Side-chain choices in a minibinder for alpha-acetolactate decarboxylase

The starting design is a 75-residue minibinder that lays two helices against its target, alpha-acetolactate decarboxylase from Dothideales.

Target sequence: MVSKIPNDIFQFSTASALMAGLAHNGPSCGQLPGYGSHGIGTFGSMNGELLFLDGKPWQMLPSGKVQPADPETSLPFVQVTKFSPEYEVDAPELKKRGLLEMFEKAGPHAGGKNSFVPFVVKGTFKSLYLRIAGPQQHPDQDLAEVAANARKWRLENVKGTMFGIVSPEWMQGVSIGGVHCHFMTEPEQGKDAEGGHVLDFETGDEAELQWAVTGRYHLGFPRDDEWEKLDLTADIAGLNKAEG

Starting binder: MKKSKPAPKDPELRKKYFLEGMKKAKKFLEEIAKKKGLKKPKYNLELLAELARIGVETFGNKEKFKKAFEKAIKK

The predicted pose of the binder on its target:
């Protein structure tokens, strides 16, 4: 049964569980349209990052290349919403810090520090600093180490689409506090799309920001022995470094 | 209670007045830049959101918005 309330956020598992080693099983990419239209997440064995846009799941590979996601591929951590923007503005020269400050200054009516804000930024970007972790080399490899060795690179003067969720800082561990977003370039003839988890960005002259505010967050958890064995309370510091 | 800013009780009115506030603030800043002969207005989204909040706090009243807006940009 799928919620029909726009902008409700659905999340499978927690960020802490992923980092503690629950990195293989979860909903499939084919199940995502039943939950919404937009999302972000991590593929099994940390083999790339998910960007779910307008009902289409994209796999952003460790190389930085982007391809359509296989419907059968699992997502051990994923956040999805039926994105229905309530606000839309031109957003030239917007930086990641500026986005967070903008939502805080908007107050509880159109943002707020204790609210959840799904958002899209589309258009031109002066710069993006991207990261893709993985893949995990073997089942026993420490996932904090995988994340710490992530490939990082910059794109300049590109067009593309970013989707993310701003969450309150106190959500850290369950989700990712602050700005959590992924980006991919527009597919262009003769050029492969690129994308990844966004560490930082600045929009160009022709950029648009859309967002909504929600107070409804739905969590689904694994129900197996691997989940029950985890000590999730100790991993918050590692998660902060990995998302860094 | 003394720290709360006034706002309409209806969430749909708060949304409407915030959007109207964004548009008014942007327009007024552009007009100020034009009057001063500037090619571009000086604002960012943080400032616009702060000024747009005035639209909610003044319950969509044009005269009160303009007065509060002028005070806010004086800095």

Binder helix 1 sets Lys15, Phe18, Leu19 and Met22 along the target strand running from Glu86 to Asp90. At either end of this row, Arg14 touches target His109 and Lys26 forms a salt bridge with target Asp90. On helix 2, Leu45 sits in a hydrophobic patch of target Val89, Ala91, Leu94 and Met102, while Glu46, Ala49 and Glu50 face the target helix carrying Glu101 and Lys105. Every structure and binding outcome here is a computed prediction, not a measurement.

Each candidate is made from the best design so far, the incumbent, and compared with it. The first, L19I+L45R, is predicted to be far less able to bind. It has no reliable pose, so any explanation is an inference. Isoleucine is a modest change beside target Tyr87, whereas Arg45 would bring a charge into the hydrophobic patch, the likelier source of trouble.

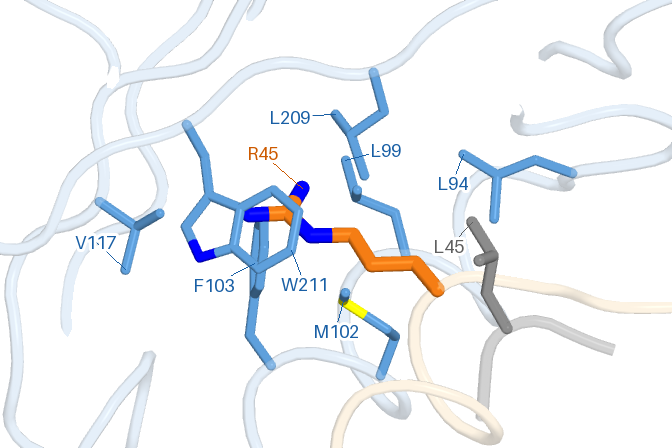
L45R is laid onto the earlier pose near target Leu94, Met102 and Trp211, with the old side chain gray, the new one orange and target residues blue. Here and below, any dashes link polar atoms that lie close in one sampled model; some don't hold up in repeat predictions, and the text doesn't count them.

The next change is K15E+E50N, and the predicted hold on the target is much looser. The model cannot place this binder with confidence. Glu15 would put a negative charge beside target Glu86, and Asn50 removes one beside target Lys105, so both may spoil a favorable arrangement of charges.

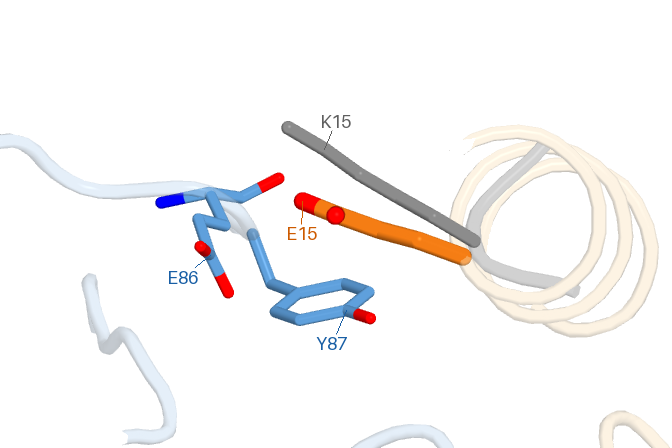
K15E is laid onto the earlier pose beside target Glu86 and Tyr87.

If K15R+E46D+E50L is applied, binding is expected to fall sharply. Again no dependable pose emerges. Arg15 keeps its positive charge, which shifts suspicion to helix 2, where Asp46 has less reach and lower helix propensity than glutamate, and Leu50 offers target Lys105 no opposite charge.

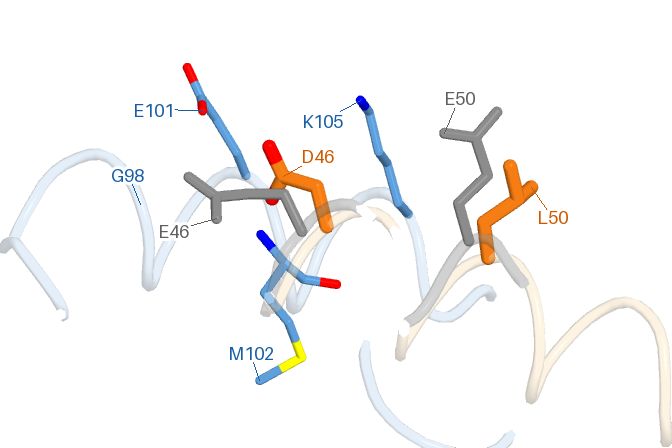
E46D and E50L are shown with target Gly98, Glu101, Met102 and Lys105.

Versus the incumbent, L45F+E50P+V56A is predicted to be a far weaker binder. Its placement is too uncertain to yield contacts. Proline in the middle of helix 2 probably disrupts backbone hydrogen bonding, and Ala56 has less reach toward target His109, so the result says little about phenylalanine in the hydrophobic patch.

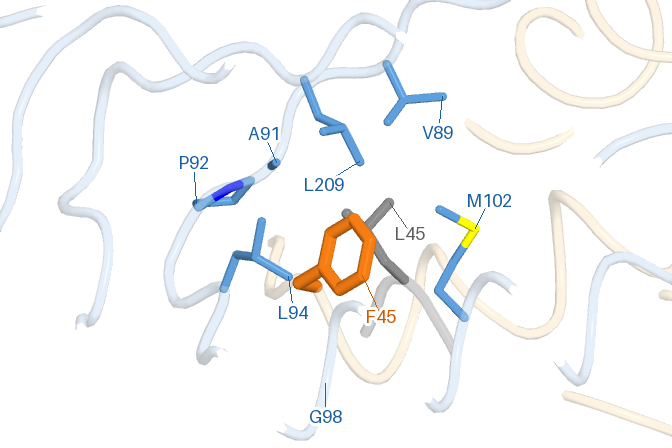
L45F is shown among target Val89, Ala91, Leu94 and Met102.

With K15R+E46R in place, the binder roughly matches the incumbent in predicted binding, and the starting design stays. Arg15 touches target Glu86 and Tyr87 as lysine did. Arg46 ends the like-charge pairing with target Glu101, but leaves target Gly98 and Met102 and meets the positive Lys105, perhaps trading one repulsion for another. Elsewhere, binder Arg53 gains a hydrogen bond to the backbone of target Lys105, while binder Ala49 and Val56 lose some packing.

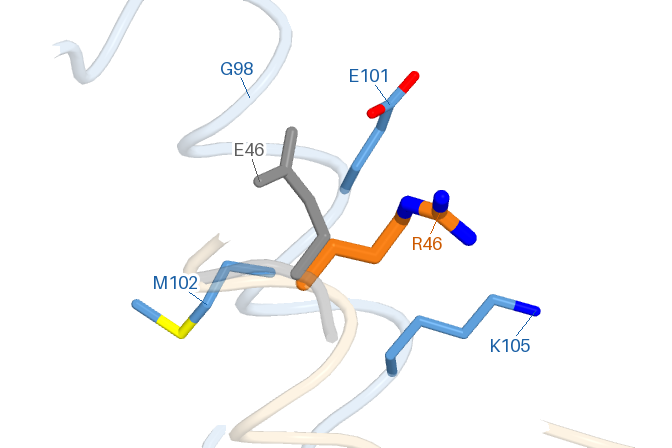
E46R is shown with target Gly98, Glu101, Met102 and Lys105.

F18H+K26E is predicted to leave the binder much less able to bind. No convincing pose is found, but both mutations are plausible culprits. Histidine is smaller and more polar than Phe18, which rests on target Tyr87, Ala106 and Ala110, and Glu26 would confront target Asp90 with a like charge in place of a salt bridge.

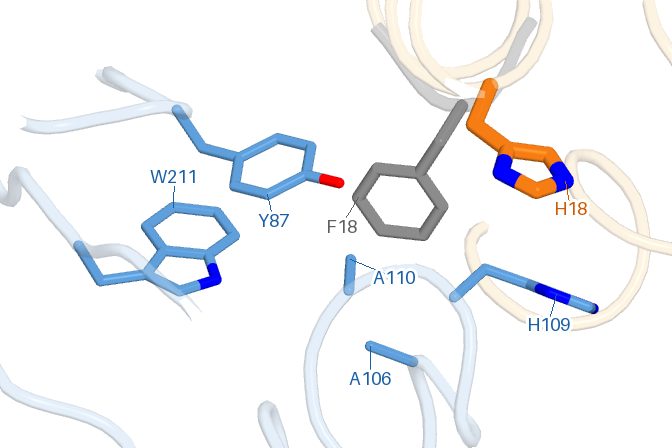
F18H is laid onto the earlier pose among target Tyr87, Ala106, Ala110 and Trp211.

The change L19R+E46G gives a tighter predicted hold, and this candidate becomes the incumbent. Arg19 keeps leucine's contact with target Tyr87 and adds a hydrogen bond to the backbone of target Glu86, as suits a long side chain with a polar tip. Gly46 only grazes the target helix but carries no charge to repel Glu101. Binder Lys15 also gains a salt bridge to target Glu86, Phe18 reaches target Trp211, and Arg53 bonds to the backbone of target Lys105. Either mutation could be responsible.

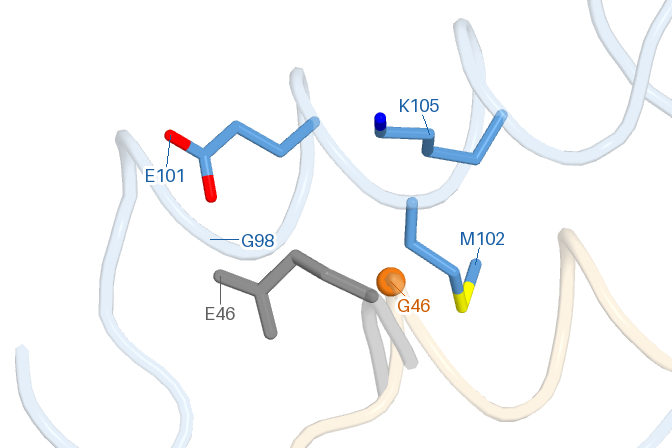
E46G is shown with target Gly98, Glu101, Met102 and Lys105.

If R14Y+G46E+F65L is applied, binding is expected to rise, and all three mutations are carried forward. Where Arg14 touched only target His109, Tyr14 lies along the target loop from Gly107 to His109 and hydrogen bonds to the backbone of target Ala106. Binder Pro11 and Lys15 also meet target His109, although Arg53 loses its hydrogen bond. Leu65, on helix 3, makes no lasting target contact. Tyr14 is the likeliest contributor, though it is not tested alone, and the return of Glu46 suggests that its closeness to target Glu101 is tolerable.

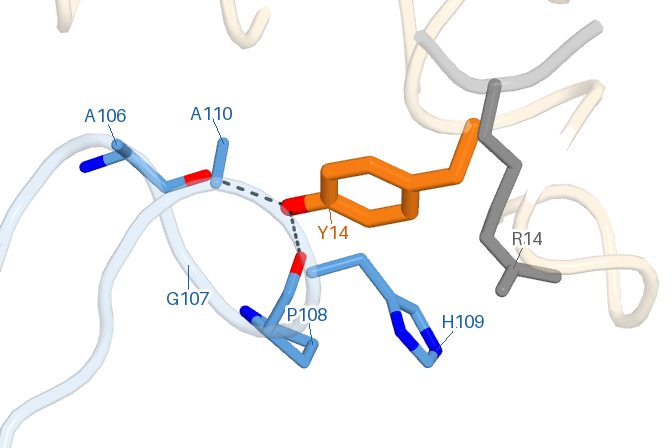
R14Y is shown with target Ala106, Gly107, Pro108 and His109.

Against this incumbent, Y14M+K15Y+L48V is modelled as a far weaker binder. The pose shifts. Met14 loses tyrosine's hold on the loop, Tyr15 gives up the salt bridge with target Glu86 and lands on target Arg216, and binder position 48 moves from target Val89 to Met102 and Lys105. Losing neighboring anchors probably lets helix 1 slip.

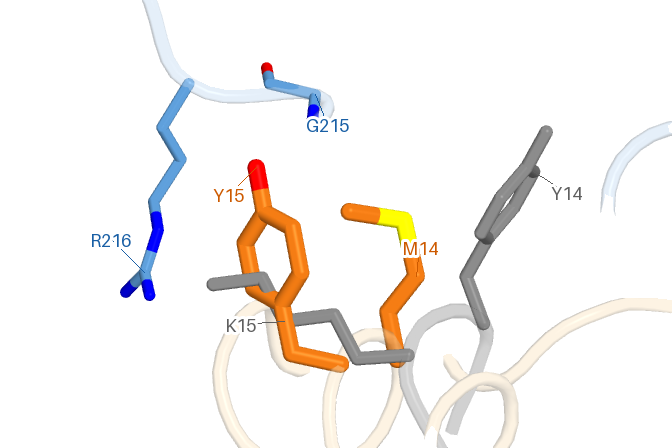
K15Y and Y14M are shown near target Gly215 and Arg216, with the old binder laid onto the new pose.

With R19E+L45I+L48M in place, the binder is predicted to fall far short of the incumbent. Glu19 still touches target Tyr87, but cannot donate arginine's hydrogen bond and brings a negative charge toward target Glu86. Binder Lys15 exchanges its salt bridge there for a backbone hydrogen bond. Both Ile45 and Met48 lose target Val89, and a new salt bridge from binder Lys40 to target Glu93 evidently does not compensate.

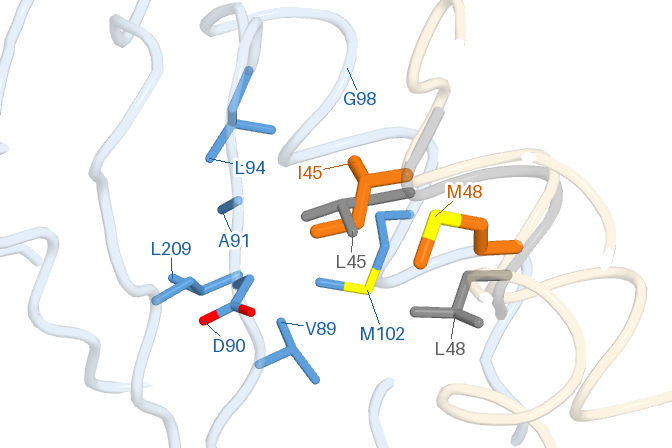
L45I and L48M are shown with target Val89, Ala91, Leu94 and Met102.

Y14K+E46R is expected to leave the binder less able to bind. Lys14 retains only target His109, losing the backbone hydrogen bond and the rest of the loop, while Arg46 still touches target Glu101 and Lys105. Since E46R appeared earlier in a neutral candidate, the lost tyrosine is the more probable cause.

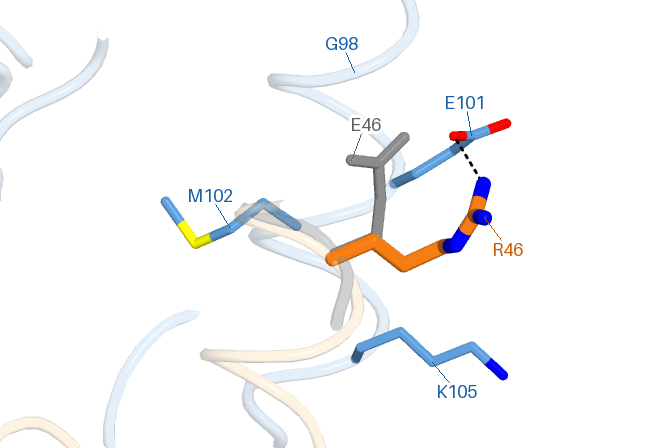
E46R is shown beside target Gly98, Glu101, Met102 and Lys105.

For the change P11F+L48Y, the computed hold is much looser. No trustworthy pose is available to explain it. Binder Pro11 and Leu48 already touch target His109 and Val89 respectively, so there may be no room for an aromatic ring at one or both sites.

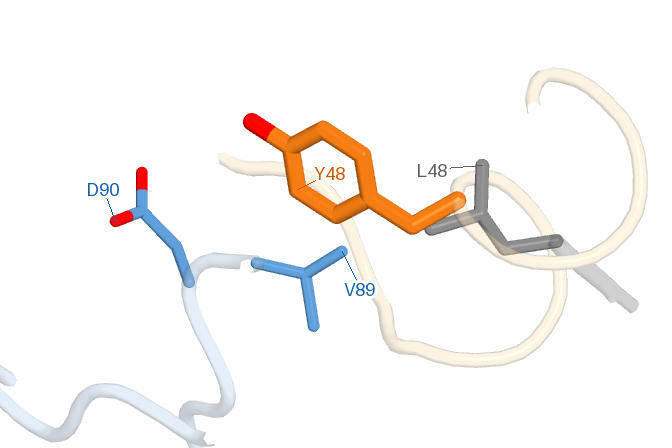
L48Y is shown with target Val89 and Asp90.

If K26L+L45Y is applied, predicted binding goes up, making this the new incumbent. Tyr45 gives up target Val89 but keeps Ala91, Leu94 and Met102, and adds a hydrogen bond to the backbone of target Pro92. A ring tipped with a hydroxyl suits a hydrophobic patch edged by exposed backbone. Binder Tyr43 also meets target Pro92, and Glu46 forms a salt bridge with target Lys105. Leu26 loses the bridge to target Asp90 and has no stable partner, so the gain more plausibly comes from Tyr45.

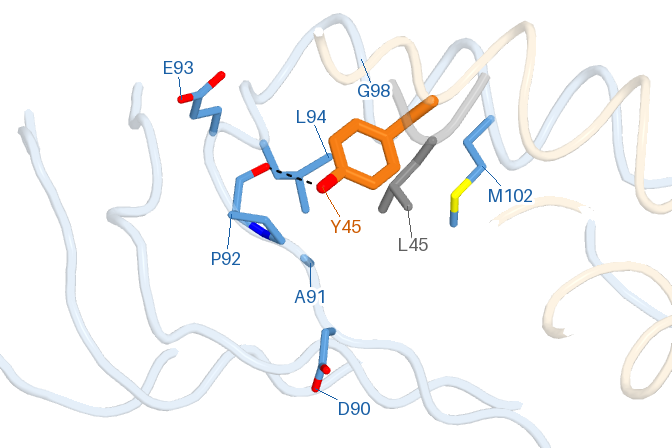
L45Y is shown among target Ala91, Pro92, Leu94 and Met102.

Versus the incumbent, Y14D+K15R is predicted to be much the weaker binder. The model settles on no clear pose. Arg15 was tolerated in the neutral candidate, which points toward Asp14, a short, charged side chain unlikely to cover the target loop as tyrosine does.

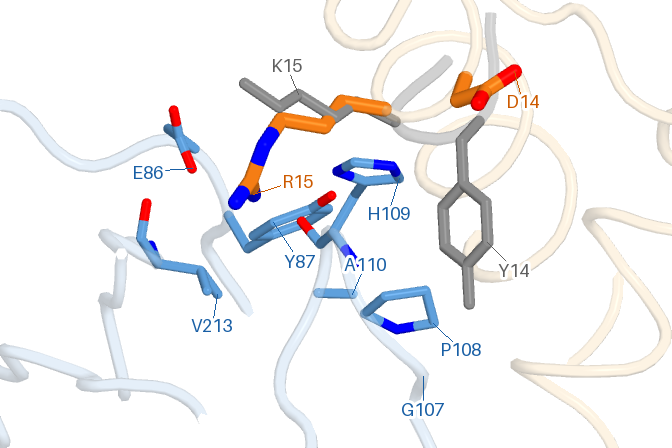
K15R and Y14D are laid onto the earlier pose near target Glu86, Tyr87, Pro108 and His109.

With Y14R+A49V in place, the binder is expected to underperform the incumbent by a wide margin. Arg14 touches only target His109, binder Pro11 and Lys15 lose that residue, and Lys40 loses a salt bridge to target Asp205. Val49 keeps target Met102 and Lys105 and adds Ala106, but its branched side chain may crowd a close approach between helices, compounding the loss of tyrosine.

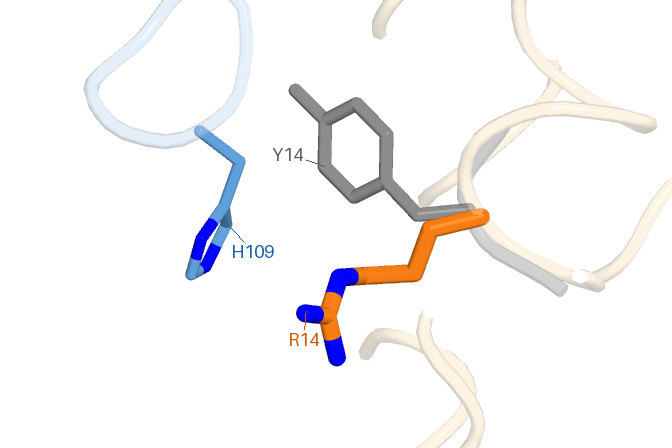
Y14R is shown beside target His109, with the old binder laid onto the new pose.

The best design overall therefore carries R14Y+L19R+K26L+L45Y+F65L. It is predicted to bind far better than the start, with a confidently modelled interface.

Final binder: MKKSKPAPKDPELYKKYFREGMKKALKFLEEIAKKKGLKKPKYNYELLAELARIGVETFGNKEKLKKAFEKAIKK

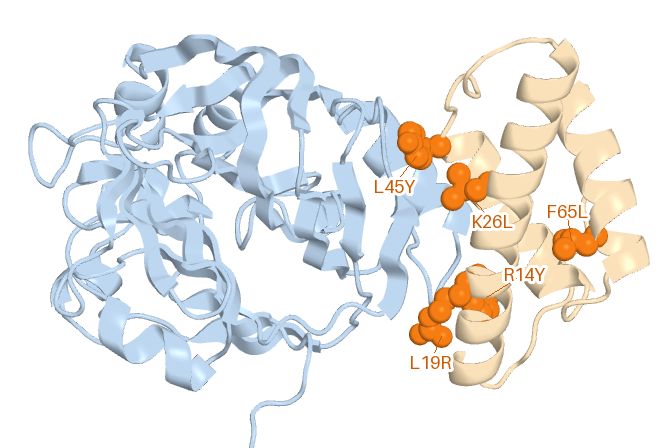
The final complex is shown with the target pale blue, the binder pale orange and the side chains that differ from the start as orange spheres.

Against this target, the predictions favor side chains that both pack on the surface and hydrogen bond to its backbone: binder Tyr14 to target Ala106, Arg19 to target Glu86 and Tyr45 to target Pro92. Around these, they favor a positive residue at binder position 15 beside target Glu86, hydrophobic Phe18 and Met22 along the strand, and a small Ala49 and acidic Glu50 by target Lys105. Binder position 46 is permissive, and the salt bridge from position 26 appears dispensable.

Because the mutations came in groups, the cautions are inferences too. The predictions disfavor replacing binder Tyr14, placing acids at 15 or 19, making 18 more polar, putting a charge at 45, adding bulk at 11, 48 or 49, and interrupting helix 2 with proline.